# Nanobody recognition of a helix-turn-helix regulator

The target is a helix-turn-helix transcriptional regulator from Bacillaceae.

Target sequence: MKVIRYHYNPNQLMIDLRKERDMTQQQLADELSVSQTMVAEVEAGRKQFNEEKQESIAYILGATAKELFPERIDRRRVNFKNKYQNN

Starting nanobody, numbered sequentially along the chain: EVQLQASGGGFVQPGGSLRLSCAASGYPYSLYNVGWFRQAPGKEREFVSAIIGVTGEKTYYADSVKGRFTISRDNSKNTVYLQMNSLRAEDTATYYCAPARRLRGVVSPVSDDYWGQGTQVTVSS

Predicted structure:
């Protein structure tokens, strides 16, 4: 399964923009009417918001939805060994 | 697509004051991250001021306007204001408001596609 061989890439732009606004994941979740866990999972690259939520978060964070959530997720598989060398 | 409209420009003497308004229509989050930019004839567009953030409002100013200009937001009127005091001839420009962001210490427009009409500020005796 994916857990054995892969690590998801974080959505670093989302994380950086949120932190630049001094927002916690909970504060962002409250604005979107979603759980903090959902925000954490999306930032980790494990889940995705629907299109409506993507537009909302883009406005909140000061970005376009296209740059925050590219139509094709290009999060590559990360070999399990690379986990320890990816620094 | 969010539309931001700048207004409130005019002619003013050096040392005078003006208040510019940036009104948003439609989407309620459009005021969370707004910047003012200006362009004088023959010069590049430059950053003036920005208001950034949802709850912990952060304001930023170009060095040339610090202490003279104040940016503020009134969510009940869906409007961002730029209070310009102690105006100088070099403040003469067309002023624009646009969605803005701060990332890695730099304030910039979110996209070059958001420039609407500006409002002219002319400081002359």
């Amino acid at each position: 399964m994916k857990v054995i061989r892969y690590h998801y890439n974080p959505n670093q732009l989302m994380i950086d923009l949120r932190k630049e606004r001094d927002m916690t994941q909970q504060q962002l979740a409250d604005e979107l009417s979603v759980s903090q866990t959902m925000v954490a999972e999306v930032e980790a690259g494990r889940k995705q918001f629907n299109e409506e939520k993507q537009e909302s978060i883009a406005y909140i964070l000061g970005a376009t939805a296209k740059e925050l959530f590219p139509e094709r997720i290009d999060r590559r598989r990360v070999n399990f060994k690379n986990k320890y060398q990816n620094n | 697509e969010v539309q931001l409209q700048a207004s409130g420009g005019g002619f003013v003497q050096p040392g005078g004051s003006l208040r510019l308004s940036c009104a948003a229509s439609g989407y309620p989050y459009s005021l969370y991250n707004v910047g003012w930019f200006r362009q004088a004839p023959g010069k590049e567009r430059e950053f003036v001021s920005a208001i950034i953030g949802v709850t912990g409002e952060k304001t930023y100013y170009a060095d040339s306007v610090k202490g003279r200009f104040t940016i503020s937001r009134d969510n009940s009127k869906n409007t961002v204001y730029l209070q310009m005091n102690s105006l100088r001839a070099e403040d003469t420009a067309t002023y624009y408001c646009a969605p803005a962001r701060r990332l890695r210490g730099v304030v910039s427009p979110v996209s070059d596609d958001y420039w609407g009409q500006g409002t002219q500020v002319t400081v002359s005796s």

All structures and effects described here come from computation, not from experiment.

## The CDR1 and CDR3 contacts

The first variant, N33R+R102Y, is predicted to impair binding. In the starting design, N33 in CDR1 hydrogen-bonds to target R21 and to the backbone of target Y59 and I60, while R102 in CDR3 pairs with target E20. A long arginine may be unable to reproduce asparagine's close-range bonds, but the variant cannot be placed reliably, and either substitution could be responsible.

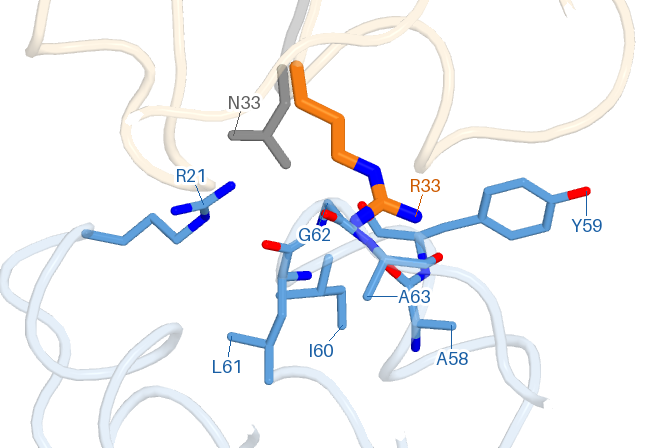
N33R overlaid on the earlier pose near target R21, Y59 and I60, with the old side chain gray, the new one orange and target residues blue. The close-ups each come from a single predicted structure, whose polar contacts are dashed; the description keeps to bonds found in a majority of the models.

Y27F+R101E scores far below the starting design, which remains the incumbent. Phenylalanine lacks the hydroxyl of Y27, a hydrogen-bond partner of target S56, and glutamate reverses the charge that R101 offers to target E67. Both losses are plausible causes, although the new binding geometry is uncertain.

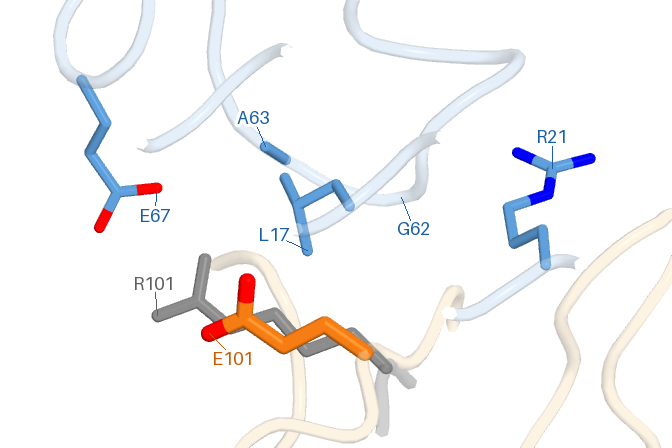
R101E with target L17, R21, G62 and E67.

With T55S+R102Y+L103R, predicted affinity increases, and this variant becomes the incumbent. L103 lay against target D16 and L17; R103 rests against target L13 and forms salt bridges with D16 and E20. Target E20 thus keeps a cationic partner although Y102 only grazes it. Position 55 in CDR2 makes little contact before or after. Better charge matching at 103 is the likeliest explanation, though it is not tested alone.

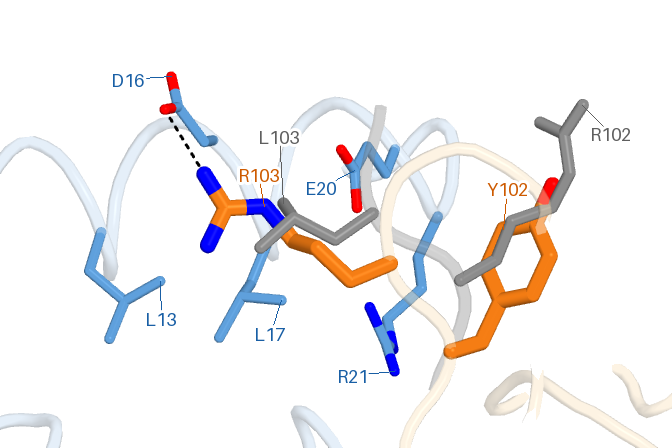
L103R and R102Y with target L13, D16, L17 and E20.

## The CDR1 tyrosines

Y29M is predicted to be strongly deleterious. Y29 lays its ring against target S56, Y59 and I60 and hydrogen-bonds to the backbone of target E31. Methionine yields no dependable pose, suggesting that a flexible hydrophobic chain cannot replace a ring with a polar tip.

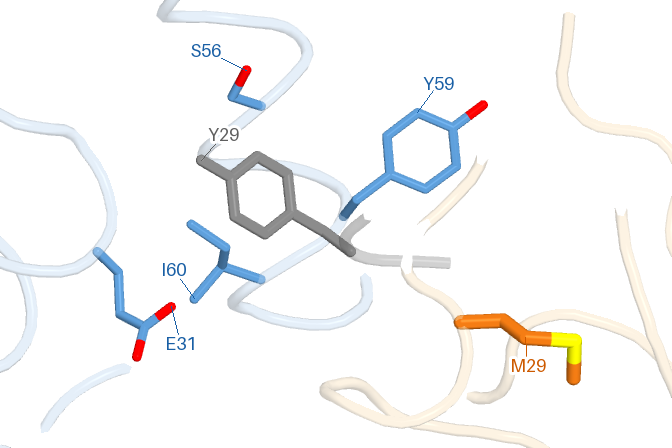
Y29M overlaid on the earlier pose, with target E31, S56, Y59 and I60.

Predicted affinity is much lower for Y29W+Y32L. Both tyrosines hydrogen-bond to target E31 and touch target I60. Tryptophan is bulkier, leucine is not aromatic, and neither has a hydroxyl. The modelled complex is too uncertain to show which difference matters most.

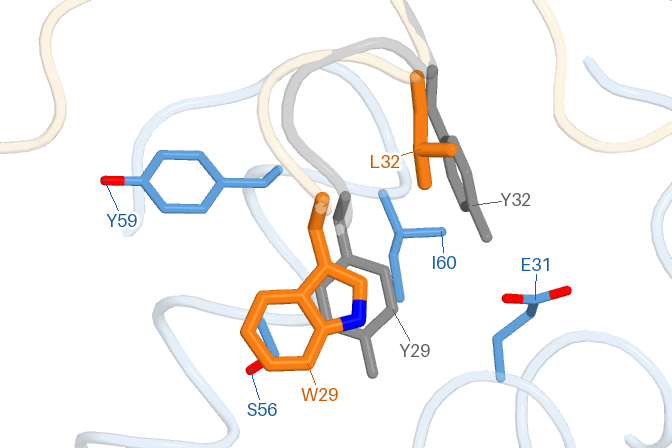
Y29W and Y32L with target E31, S56, Y59 and I60.

Y29F+S30Q scores below the incumbent. Neither new residue keeps a consistent hold on the target, and binder Y27 loses its contacts with target S56 and Y59. Since S30 only brushed target Y59, the missing hydroxyl at 29 is a reasonable suspect, though glutamine may contribute.

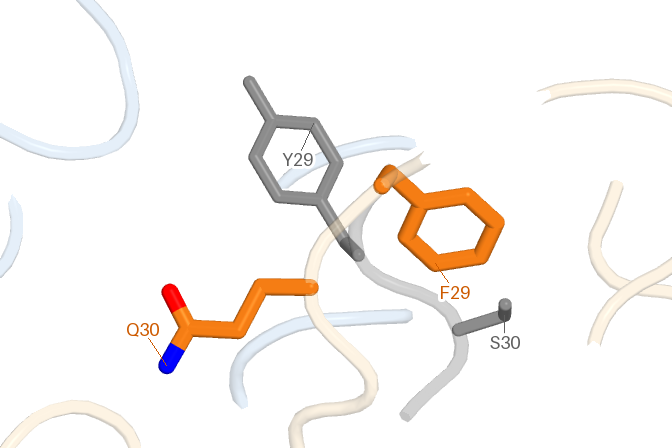
Y29F and S30Q, with the old binder overlaid on the new pose and no target residue near enough to draw.

## Against the target's loops

V54G+G56R is predicted to improve binding and is carried forward. G54 largely gives up valine's packing against target M23, and R56 finds no lasting partner. Between them, however, S55 now lies against target D22 and hydrogen-bonds to the backbone of target R21 and D22. Glycine may let CDR2 settle closer, although its effect is not separated from that of R56. Meanwhile, Y27 loses its bond to target S56, and Y29 its contact with target I60.

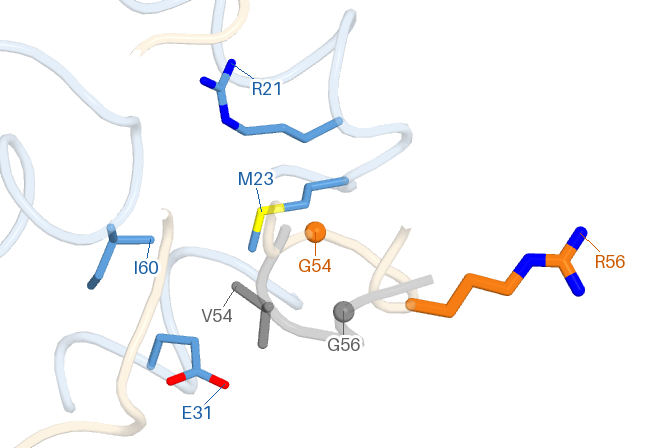
V54G and G56R with target R21, M23, E31 and I60.

With V110D, predicted affinity decreases sharply. V110 in CDR3 covers the target loop formed by G62, A63 and T64. The variant has no trustworthy pose, but burying a carboxylate here, near target E67, would probably be costly.

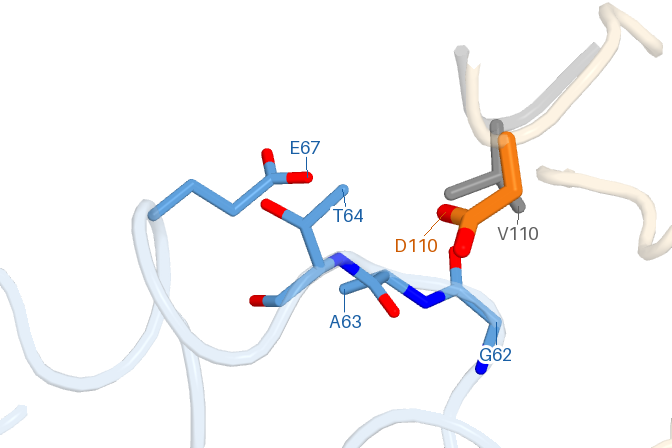
V110D overlaid on the earlier pose, with target G62, A63, T64 and E67.

G53N+S55I scores far below the incumbent. N53, like glycine, only skims target R21. I55 keeps the backbone bond to target R21 and reaches target Q27, but loses serine's bond to the target D22 backbone. Binder R103 also loses its salt bridge to target E20. The added nonpolar contact apparently cannot repay these losses, though either substitution could cause the decline.

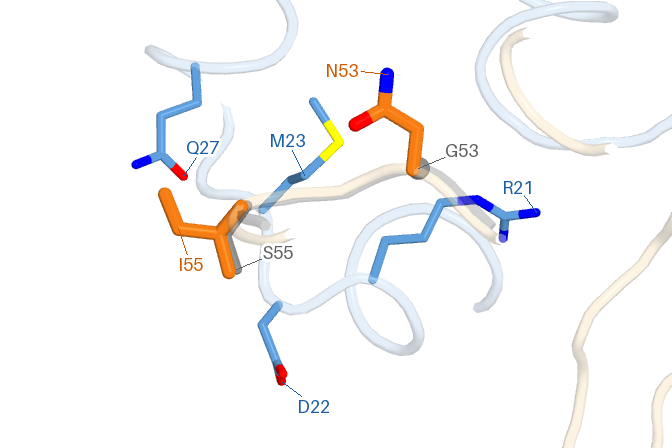
S55I and G53N with target R21, D22, M23 and Q27.

## Around target E20, R21 and E31

Y102D is predicted to be deleterious. In the incumbent, the backbone of Y102 hydrogen-bonds to target R21, whereas D102 makes only glancing contact with target E20 and R21. Neighboring R103 loses its salt bridge to target D16, so an added negative charge may disturb binding to this acidic helix.

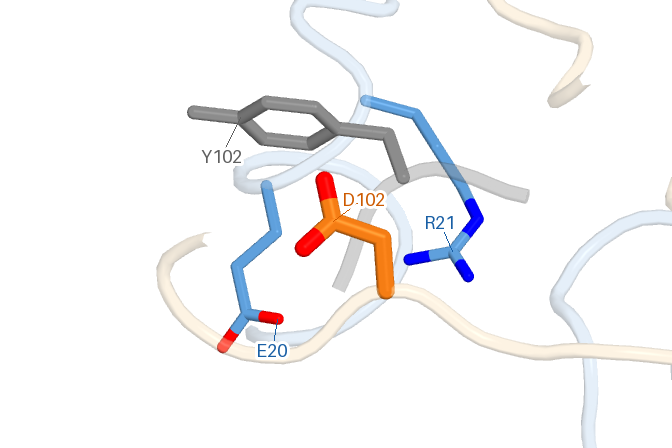
Y102D with target E20 and R21.

Y102T also lowers predicted affinity, so charge cannot be the whole explanation. Threonine likewise loses the backbone bond to target R21, and in both variants binder Y32 loses its bond to target E31. Tyrosine may help by supporting the shape of CDR3 more than by direct side-chain contact.

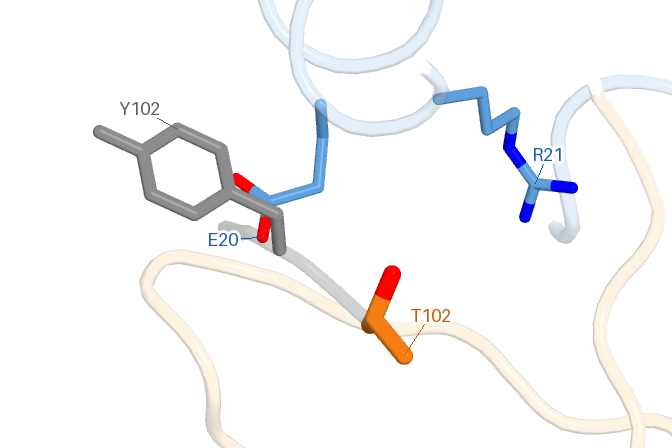
Y102T with target E20 and R21.

Y32S+G53A+R104K is predicted to impair binding. S32 gains a backbone hydrogen bond to target Y59 but gives up tyrosine's bond to target E31 and its packing against E31, Y59 and I60. A53 stays marginal, and K104 bonds through its backbone to target E20. The missing ring is the most evident loss, though its effect is not isolated.

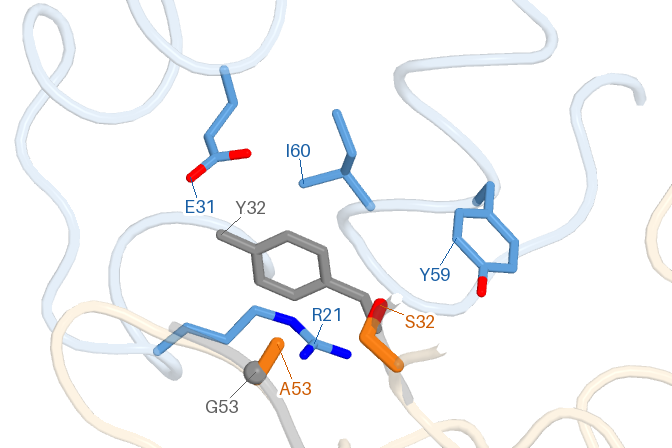
Y32S and G53A with target R21, E31, Y59 and I60.

For G54D, predicted affinity is far lower. Glycine sat lightly beside target R21 and M23, whereas aspartate brings a negative charge close to target E31. S55 also loses its bonds to target R21 and D22, consistent with repulsion or added bulk displacing CDR2.

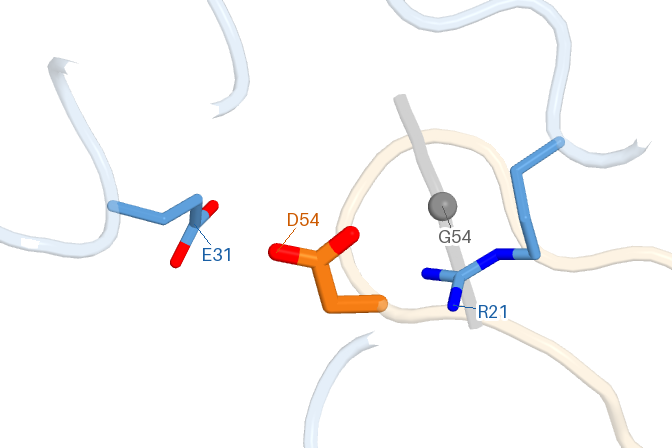
G54D with target R21 and E31, the old binder overlaid on the new pose.

## Target residues 59 to 64 and the surrounding contacts

N33G+R103N is predicted to be strongly deleterious. It removes both the amide that binds the backbone of target Y59 and I60 and the cation that bridges target D16 and E20. No reliable pose emerges, and the two effects cannot be separated.

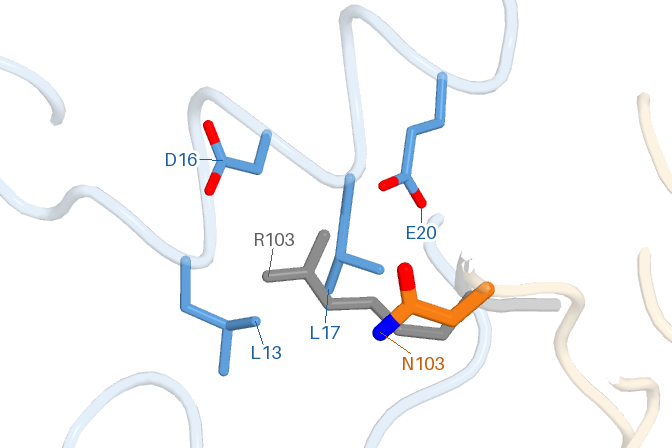
R103N overlaid on the earlier pose, with target L13, D16, L17 and E20.

N33F scores below the incumbent. Phenylalanine still touches target G62, but its ring cannot make asparagine's hydrogen bonds to the target backbone. S55 also lets go of target R21 and D22. Position 33 appears to need a compact polar group more than extra surface.

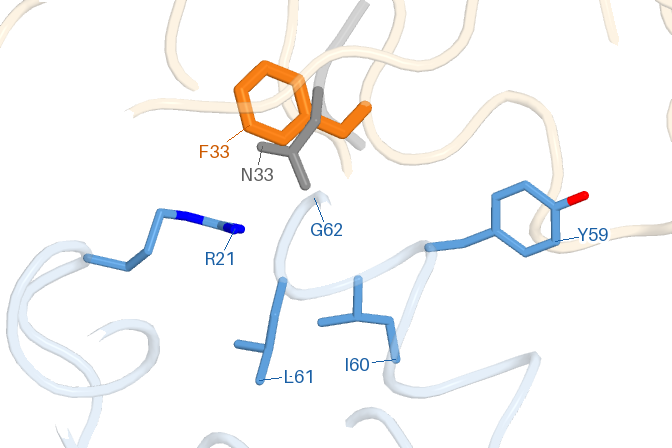
N33F with target R21, Y59, I60 and G62.

V110I is predicted to be beneficial and joins the incumbent. Isoleucine keeps contact with target G62 and A63, though not T64. In CDR1, Y27 regains its bond to target S56 and Y29 its contacts with target E31 and I60, while Y32 loses its bond to E31. The larger side chain may subtly reseat the binder; its own contacts do not explain the gain.

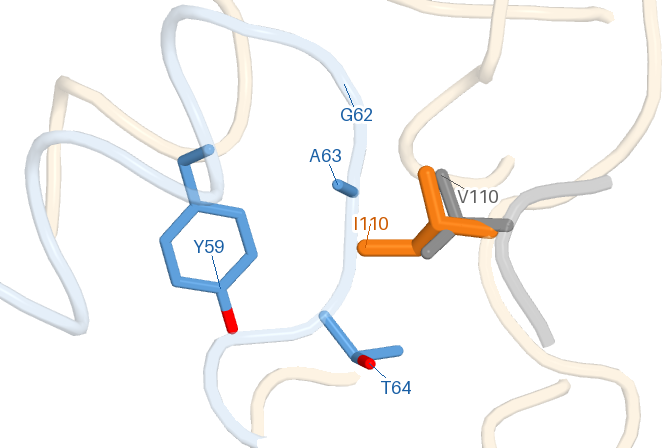
V110I with target Y59, G62, A63 and T64.

With S55L+I110G, predicted affinity decreases greatly. Leucine replaces a small hydroxyl-bearing residue beside target R21 and D22, and glycine removes the side chain covering target G62 and A63. The grip on both target loops may suffer, but the variant's placement is too uncertain to tell.

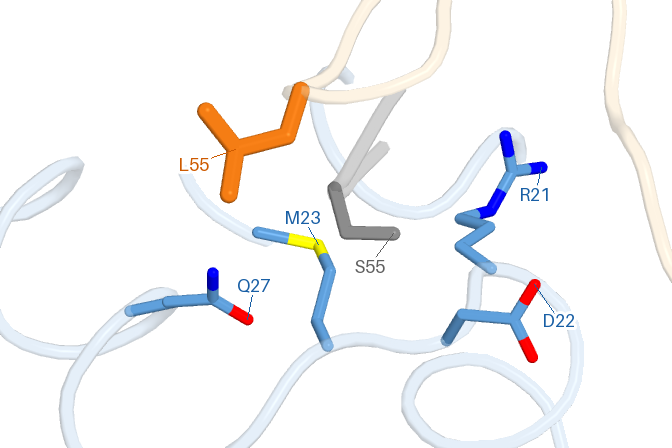
S55L overlaid on the earlier pose, with target R21, D22, M23 and Q27.

S30L+R103Y+I110V scores below the incumbent. L30 touches target Y59, as serine did. Y103 hydrogen-bonds to target D16 and lies against L17 and E20, but forfeits arginine's salt bridges. Because V110 reverses a favorable substitution, the decline cannot be assigned to the lost charge alone.

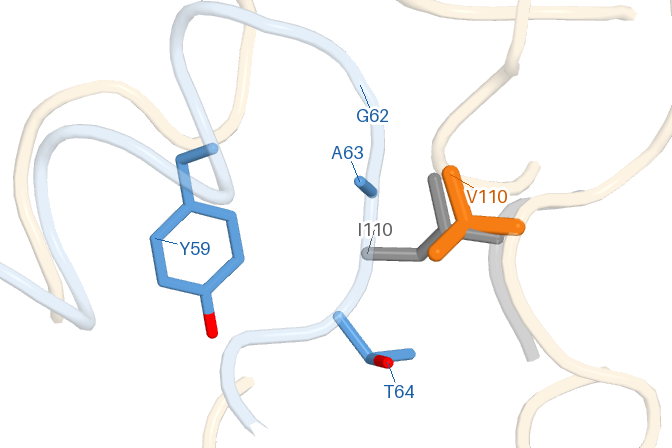
I110V with target Y59, G62, A63 and T64.

## The interface as a whole

The best design carries V54G+T55S+G56R+R102Y+L103R+V110I. It scores far above the starting nanobody, and its interface is predicted with moderate confidence.

Final sequence: EVQLQASGGGFVQPGGSLRLSCAASGYPYSLYNVGWFRQAPGKEREFVSAIIGGSREKTYYADSVKGRFTISRDNSKNTVYLQMNSLRAEDTATYYCAPARYRRGVVSPISDDYWGQGTQVTVSS

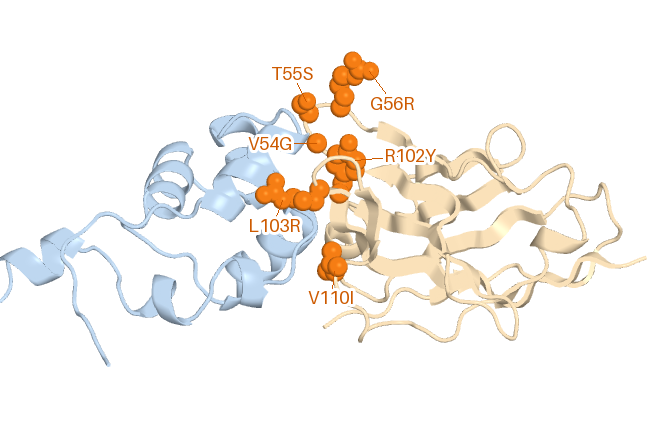
The whole final complex, with the target pale blue, the binder pale orange and side chains that differ from the start as orange spheres.

The predictions favor tyrosines at binder positions 27, 29 and 32, supplying rings and hydroxyls to the surface formed by target E31, S56, Y59 and I60; the evidence is most direct for Y29. Beside them, asparagine at 33 suits the exposed target backbone.

In CDR2, they favor glycine at 54 and serine at 55 against target R21 and D22, with K58, never varied, pairing with D22. In CDR3, they favor arginine at 101 for target E67 and at 103 for target D16 and E20, tyrosine over aspartate or threonine at 102, and a branched hydrophobic residue at 110, preferably isoleucine.

They disfavor acidic residues at 54, 102 and 110, and probably at 101. Bulky replacements at 33 or 55 and the removal of CDR1 tyrosines also accompany lower predicted affinity, although most of these were tested alongside other substitutions.